Q: The target is an SDR family NAD(P)-dependent oxidoreductase from Acetobacter.

Target sequence: FKIDVGPKCDGPFVIRGLGVANQTPAPATKEDPDKVLKLALVNYAQPVTLATAAAKSMIPRGHGSIALIGSVAGFYELPFAPSYSSSKAGLACFAEAARLGWAEHNINVTLIVPGFVDTPMSQRLKGERPFLVTAGNAAQYIMRAIARQEAECIFPWQFKALRVIERLLPSFARKRILLALKADQD

Starting minibinder: DDDRDDVYIISSNGEFIFEIFKESDDVESIEVFKDDDGVTVVIIKFKDGRTVIIIYFNDDYPF

Computed backbone of the complex, before any changes:
């Protein structure tokens, strides 16, 4: 897999995008452009490339199942994390397009949308972790959704309910809530 | 007749997903393979016979 996409237009840009910049996370107006590029590569380009390769290997078998790991952040235009939320939104769009486009090959695609899961890795994160799910329960939710060939697996139920509620909001109220979340994150 | 023997889980954060399944009660074995292109494949077999395949790039990535 090759990432050197703009060899000479901005030569140092590709090198810096591969992880040279270790910048402090910040609101969108302070984001490092190299970190923005890396997020798109890691959260979108790499997973969709691997999913496509996996699907091609499944076609001769006449069936398959693929789970793509998204985020609740991909459902919302988060003002404090536009690069992260957009990268996960792109993945979610790919998952639905692939689910529709690969159905003729009996290949199911499930988008997994986890909340907070209690793992050694997530225990290193600073901040609140509302509705924390054990690793065992997360595994069960994921495997059940895959076995049932669901389009989306959002867990825990609180985030699933939140998504239903936010769809009922008019655009003005939605924007006000998102901007209030940005102020709280600052 | 298990037509769902192999499930491919693809993540930008494969280590996080691996930790989720590693903590599961039902894991029988875990095998890890890396290819020369930086792709890591983790094969997890469960005691009930199910298999999960996790595919991600490069261990050196922080995600």
């Amino acid at each position: 897999f090759k990432i050197d996409v703009g060899p000479k237009c901005d030569g140092p840009f590709v090198i810096r995008g591969l992880g040279v910049a270790n910048q402090t996370p910040a609101p969108a107006t302070k984001e490092d452009p190299d970190k923005v590029l890396k997020l798109a590569l890691v959260n979108y380009a790499q997973p969709v490339t691997l999913a496509t390769a996996a699907a091609k290997s499944m076609i001769p078998r006449g069936h398959g199942s693929i789970a793509l790991i998204g985020s609740v952040a991909g459902f919302y235009e988060l003002p404090f994390a536009p690069s992260y939320s957009s990268s996960k939104a792109g993945l979610a769009c790919f998952a639905e397009a692939a689910r529709l486009g690969w159905a003729e090959h009996n290949i199911n695609v499930t988008l997994i949308v986890p909340g907070f899961v209690d793992t050694p890795m997530s225990q290193r994160l600073k901040g609140e972790r509302p509705f924390l799910v054990t690793a065992g329960n997360a595994a069960q939710y994921i495997m059940r959704a895959i076995a049932r060939q669901e389009a989306e697996c959002i867990f825990p139920w609180q985030f699933k309910a939140l998504r239903v509620i936010e769809r009922l909001l008019p655009s003005f109220a939605r924007k006000r809530i998102l901007l209030a979340l940005k102020a709280d994150q600052d | 007749d298990d037509d769902r023997d192999d499930v491919y889980i693809i993540s930008s954060n494969g280590e996080f997903i691996f930790e989720i399944f590693k903590e599961s009660d039902d894991v029988e074995s875990i095998e890890v393979f890396k290819d020369d292109d930086g792709v890591t494949v983790v094969i997890i077999k469960f005691k009930d016979g199910r298999t999960v395949i996790i595919i991600y790039f490069n261990d050196d990535y922080p995600f």

A: All structures and outcomes here are computed predictions, judged at the binding interface, rather than measurements.

Q: Explain how Phe16His in the binder changes predicted binding.

A: It boosts predicted binding, and this variant becomes the incumbent, the best design so far and the base for further substitutions. Phe16, on the binder's helix, rests against the target's Val117, Thr119 and Met121. Histidine gives up Val117 but keeps the others and adds a hydrogen bond to Thr119. A ring with polar nitrogens probably suits the threonine's hydroxyl better than a hydrocarbon ring does.

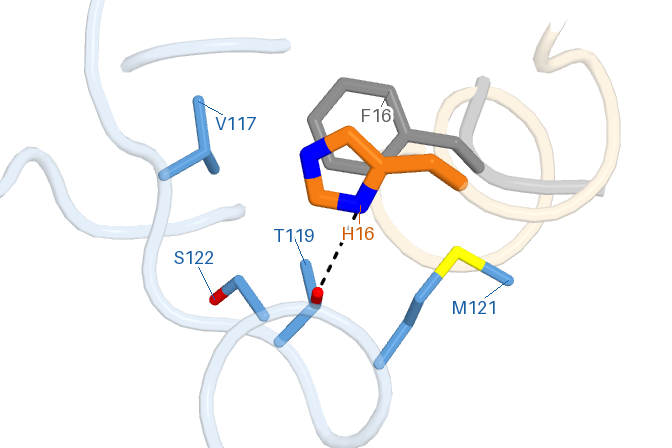
Phe16His beside target Val117, Thr119, Met121 and Ser122, with the old side chain gray, the new one orange and target residues blue. Here and below, any dashes link polar atoms that lie close in one sampled model; the description keeps to bonds found in a majority of the models.

Q: Is complex formation predicted to be favoured or disfavoured by Ser24Tyr?

A: Favoured, so the incumbent takes on Tyr24. Serine, further along the helix, has no stable contact with the target, whereas tyrosine reaches its Ala139, Gln140 and Met143. The binder also shifts, bringing its Val7 against that methionine. The large ring likely helps by covering helical surface beyond serine's reach.

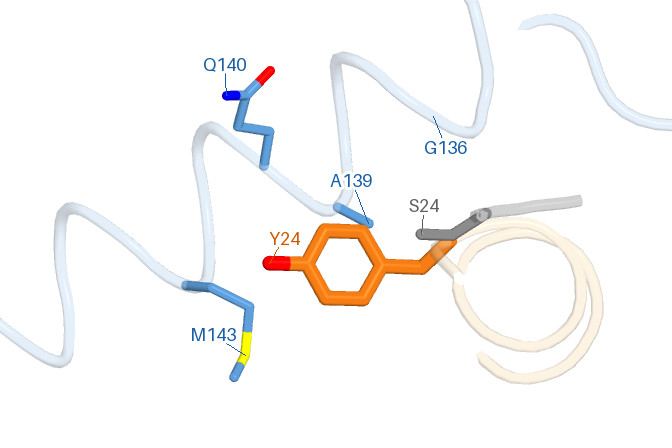
Ser24Tyr with target Gly136, Ala139, Gln140 and Met143.

Q: Will the target be bound less tightly after Ile10Glu?

A: Yes, far less tightly by prediction, and the incumbent stands. Ile10, on the binder's first strand, nestles among the target's Pro47, Leu50, Ala51 and Leu68, while its backbone hydrogen-bonds to those of target Ala67 and Ile69. The glutamate variant cannot be placed reliably, so its contacts are unknown. Burying a charge in this nonpolar pocket is the likely problem.

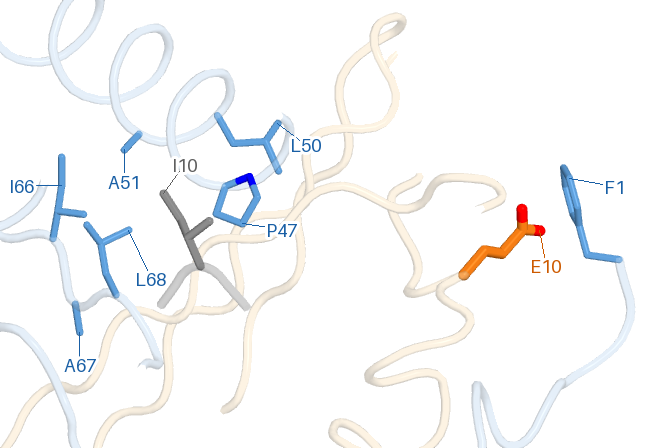
Ile10Glu laid onto the incumbent's pose, among target residues including Pro47, Leu50, Ala51 and Leu68.

Q: Tell me plainly whether Phe21Met helps or harms binding.

A: It is predicted to help, and it is carried forward. Both side chains extend from the binder's helix to the target's Ala139, Ile142 and Met143. Elsewhere, binder Tyr24 gains a backbone hydrogen bond to target Gln140, while binder Glu19 loses its hydrogen bond to target Thr119 and its hold on Met121. Flexible methionine may fit the patch more comfortably than a rigid ring, but the contacts alone don't explain the gain.

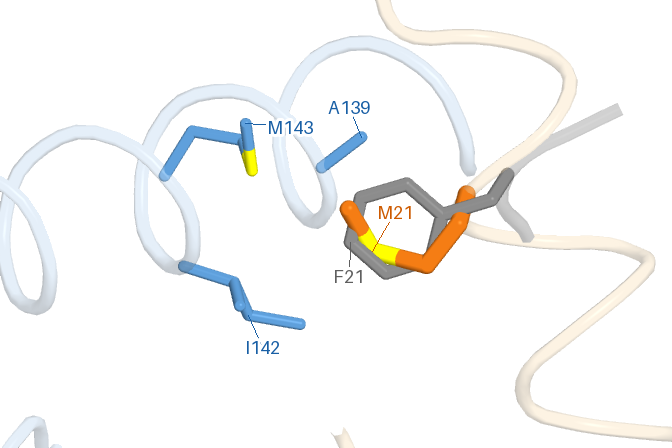
Phe21Met with target Ala139, Ile142 and Met143.

Q: How does Phe57Tyr change binding?

A: It leaves modelled binding about as is, so Phe57 stays. Either ring, on the binder's fourth strand, lies against the target's Gln46 and Leu50, although the binder moves. The added hydroxyl apparently finds no useful partner.

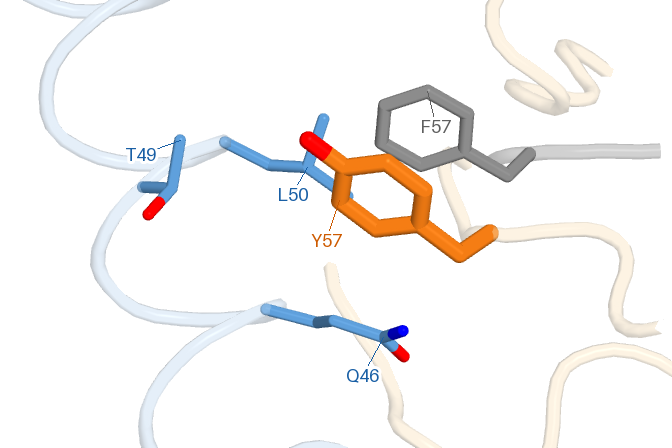
Phe57Tyr with target Gln46, Thr49 and Leu50.

Q: Does Phe57Leu favour or disfavour complex formation?

A: Neither; predicted formation is essentially unaffected, and the incumbent remains. Leucine keeps target Gln46 but loses Leu50, and in the shifted complex binder Tyr8 loses a hydrogen bond to target Arg61. An aromatic ring seems dispensable at position 57.

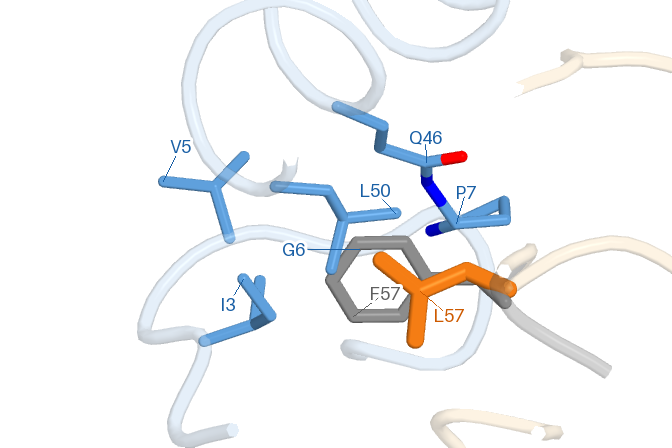
Phe57Leu with target residues including Gln46 and Leu50.

Q: Is the target expected to be held less tightly after Ile10Trp?

A: Yes, much less tightly, so Ile10 is retained. Of the target's pocket residues, tryptophan touches only Leu50, and its backbone pairs with Ala67 but no longer Ile69. The binder resettles, with its Phe46 meeting target Met143 while its Val7 leaves it, and its Tyr8 and Tyr24 lose hydrogen bonds. The pocket probably demands the right size as well as nonpolar character.

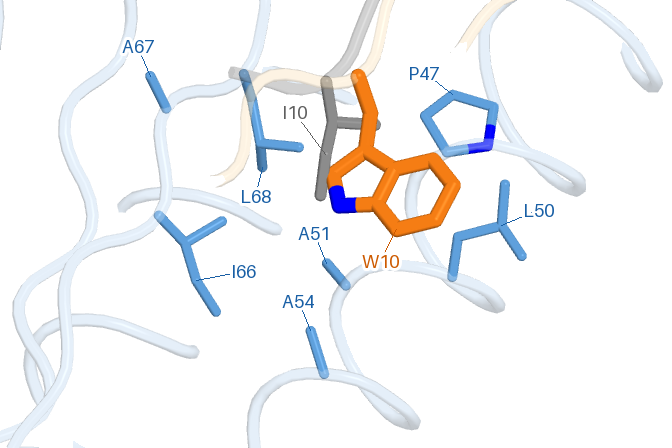
Ile10Trp with target residues including Pro47, Leu50, Ala51, Ala67 and Leu68.

Q: Plainly, does Tyr8Leu help or harm?

A: It harms predicted binding and is dropped. Tyr8, on the first strand, lies against the target's Met58 and Ile66 and hydrogen-bonds to Arg61. Leucine keeps Met58 and the backbone pairing with target Ser65 and Ala67, but loses Ile66 and Arg61. The binder shifts, and its Ser12 and Glu19 gain hydrogen bonds, apparently too little to replace tyrosine's reach and hydroxyl.

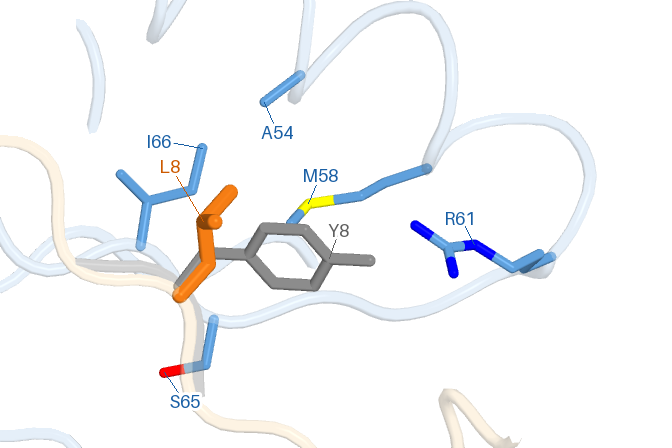
Tyr8Leu with target Ala54, Met58, Arg61, Ser65 and Ile66.

Q: Briefly, what do Tyr8Arg and His16Ser together do to binding?

A: They erode computed binding severely, and neither is kept. No trustworthy bound arrangement emerges. Arginine would put a positive charge near the target's Arg61, and serine would remove the ring that sits against target Thr119 and Met121. Either could hurt, but this variant cannot divide the blame.

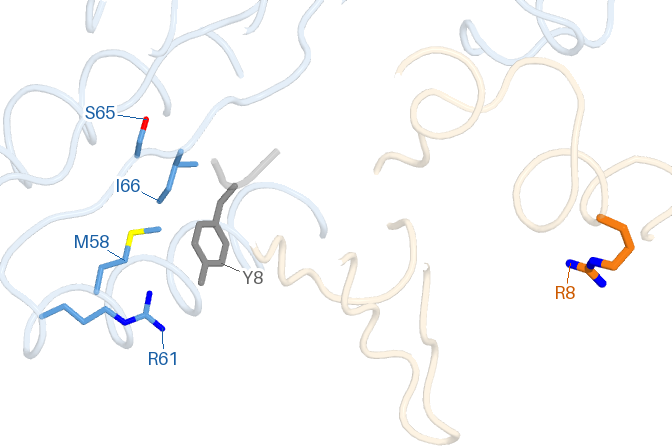
Tyr8Arg laid onto the incumbent's pose, with target Met58, Arg61, Ser65 and Ile66.

Q: Is complex formation favoured or disfavoured by Ile17Tyr?

A: Disfavoured in the prediction, so Ile17 stays. This helix residue touches the target's Ile69. Tyrosine keeps that contact and adds target Ile142, but the binder changes position. The extra contact doesn't account for the loss; perhaps the bulky, polar-tipped ring crowds a nonpolar space.

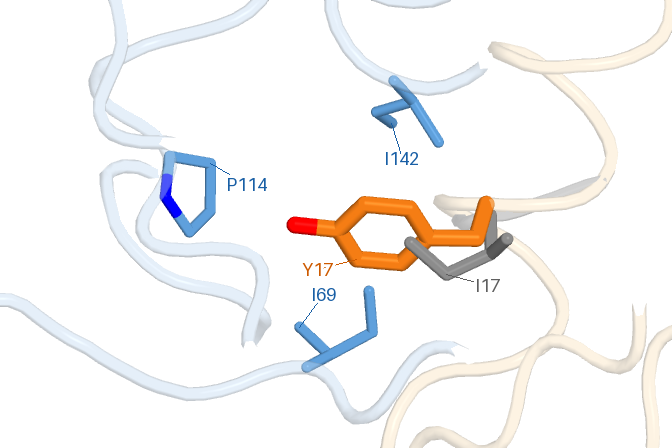
Ile17Tyr with target Ile69, Pro114 and Ile142.

Q: Will the target be bound less tightly after Tyr24Ser?

A: Yes, less tightly as modelled, and the incumbent keeps Tyr24. Serine only grazes the target's Ala139, giving up Gln140 and Met143, and the binder shifts, trading several contacts elsewhere. This reversal supports the idea that the ring's coverage matters, even with Met21 now in the binder.

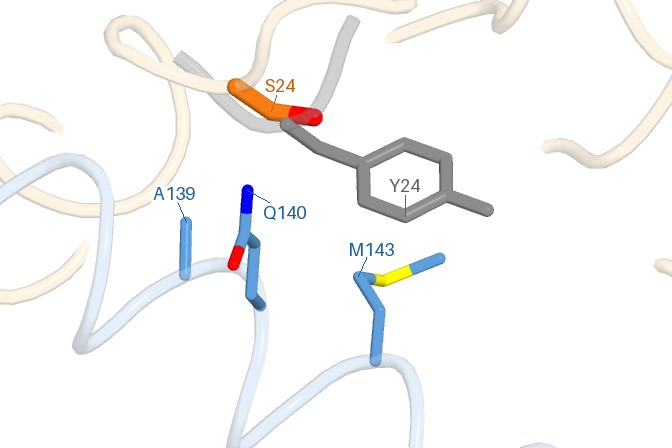
Tyr24Ser with target Ala139, Gln140 and Met143.

Q: Tell me whether Val7Ile combined with Ile55Leu helps or harms.

A: The pair helps predicted binding, and this variant becomes the incumbent. On the first strand, Ile7 meets the target's Met143 and Ile146, as valine does. On the fourth, Leu55 only brushes target Leu50, which isoleucine sits against. The binder moves, and its Tyr8 loses the hydrogen bond to target Arg61. The larger Ile7 might fill its patch better, but the contacts show no clear cause, and neither substitution can be credited alone.

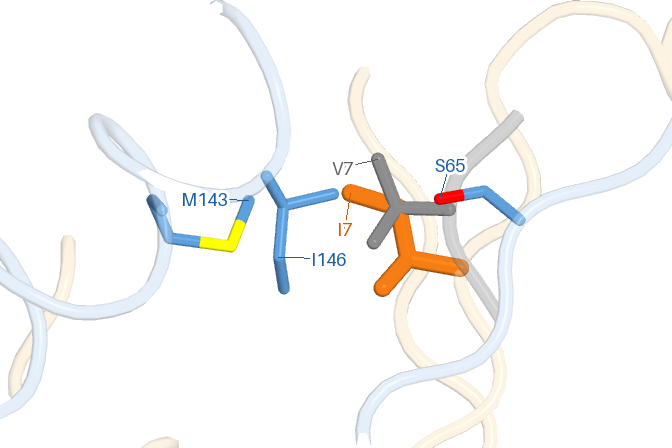
Val7Ile with target Ser65, Met143 and Ile146.

Q: How does Asp5Ala change binding?

A: It erodes predicted binding, so Asp5 remains. Aspartate, in the loop before the first strand, has no lasting target contact, and alanine just skims the target's His63 as the binder shifts. That leaves the loss unexplained, though altered charge or loop shape could contribute.

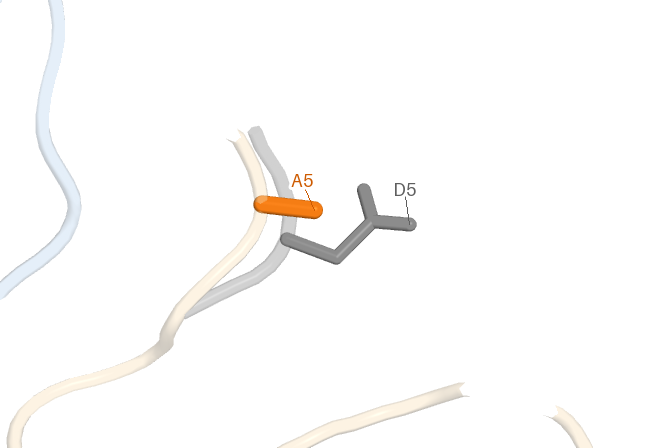
Asp5Ala, with no target residue near enough to draw.

Q: Does Arg4Lys favour or disfavour the complex?

A: Neither; the prediction is about the same, and the incumbent holds. Arg4, in the same loop, makes only glancing contact with target His63, and lysine has no steady partner in the shifted complex. Exchanging positive side chains at this fringe appears to matter little.

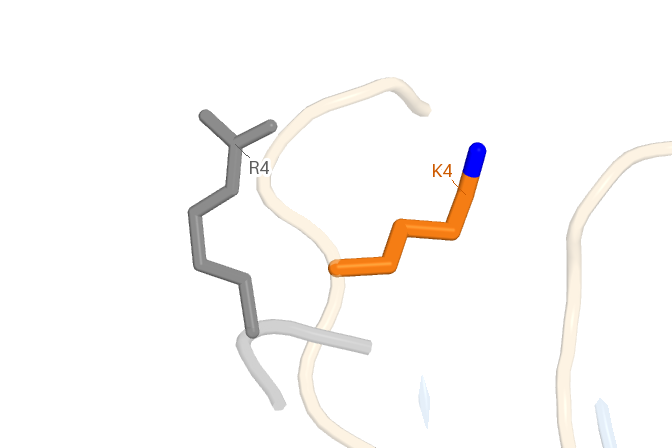
Arg4Lys, with the old binder laid onto the new pose and no target residue near enough to draw.

Q: Will Arg4Asp leave the target less tightly bound?

A: No, about equally tightly by prediction, so Arg4 stays. Asp4 makes a backbone hydrogen bond to target His63 without evident benefit. Since even charge reversal is tolerated, this side chain probably contributes little.

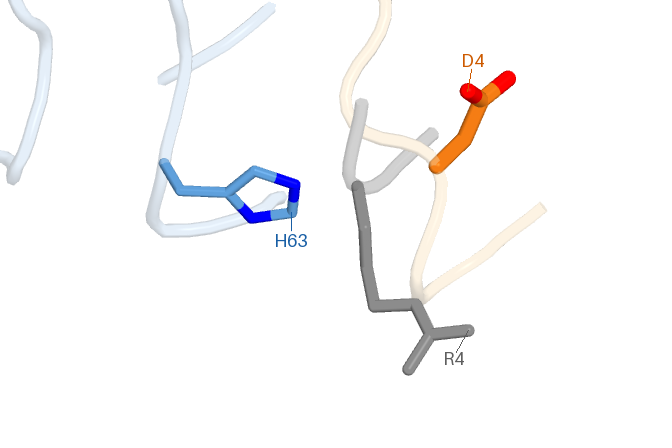
Arg4Asp with target His63.

Q: Which design comes out best overall?

A: The one carrying Val7Ile, Phe16His, Phe21Met, Ser24Tyr and Ile55Leu. It is predicted to bind far better than the starting design, with a confidently modelled interface.

Its sequence: DDDRDDIYIISSNGEHIFEIMKEYDDVESIEVFKDDDGVTVVIIKFKDGRTVIILYFNDDYPF

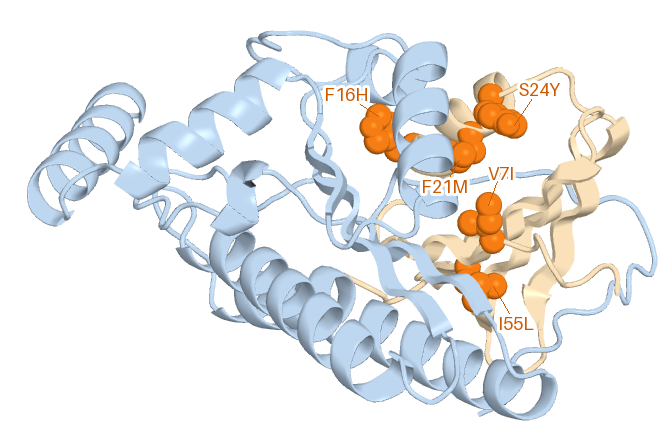
The whole final complex, with the target pale blue, the binder pale orange and side chains that differ from the start as orange spheres.

Q: What does this target want from a binder?

A: The predictions favour a strand that pairs its backbone with the target's Ser65, Ala67 and Ile69. On it, binder position 10 suits a medium-sized nonpolar side chain, isoleucine, and position 8 prefers tyrosine, which spans target Met58 and Ile66. Ile7 lies against target Met143 and Ile146, though its benefit is seen only together with Leu55. Just past the strand, binder Ser12, never varied, hydrogen-bonds to target Asn43 and Lys88.

On the binder's helix, they favour a polar ring at 16 for target Thr119, isoleucine at 17 for Ile69, and flexible methionine at 21 with broad tyrosine at 24 for the surface around Ala139 and Met143. Binder positions 4 and 57 tolerate the substitutions tried.

The predictions argue most strongly against glutamate or tryptophan at 10 and against pairing Arg8 with Ser16. They also disfavour leucine at 8, tyrosine's bulk at 17, a small serine at 24 and alanine in place of Asp5.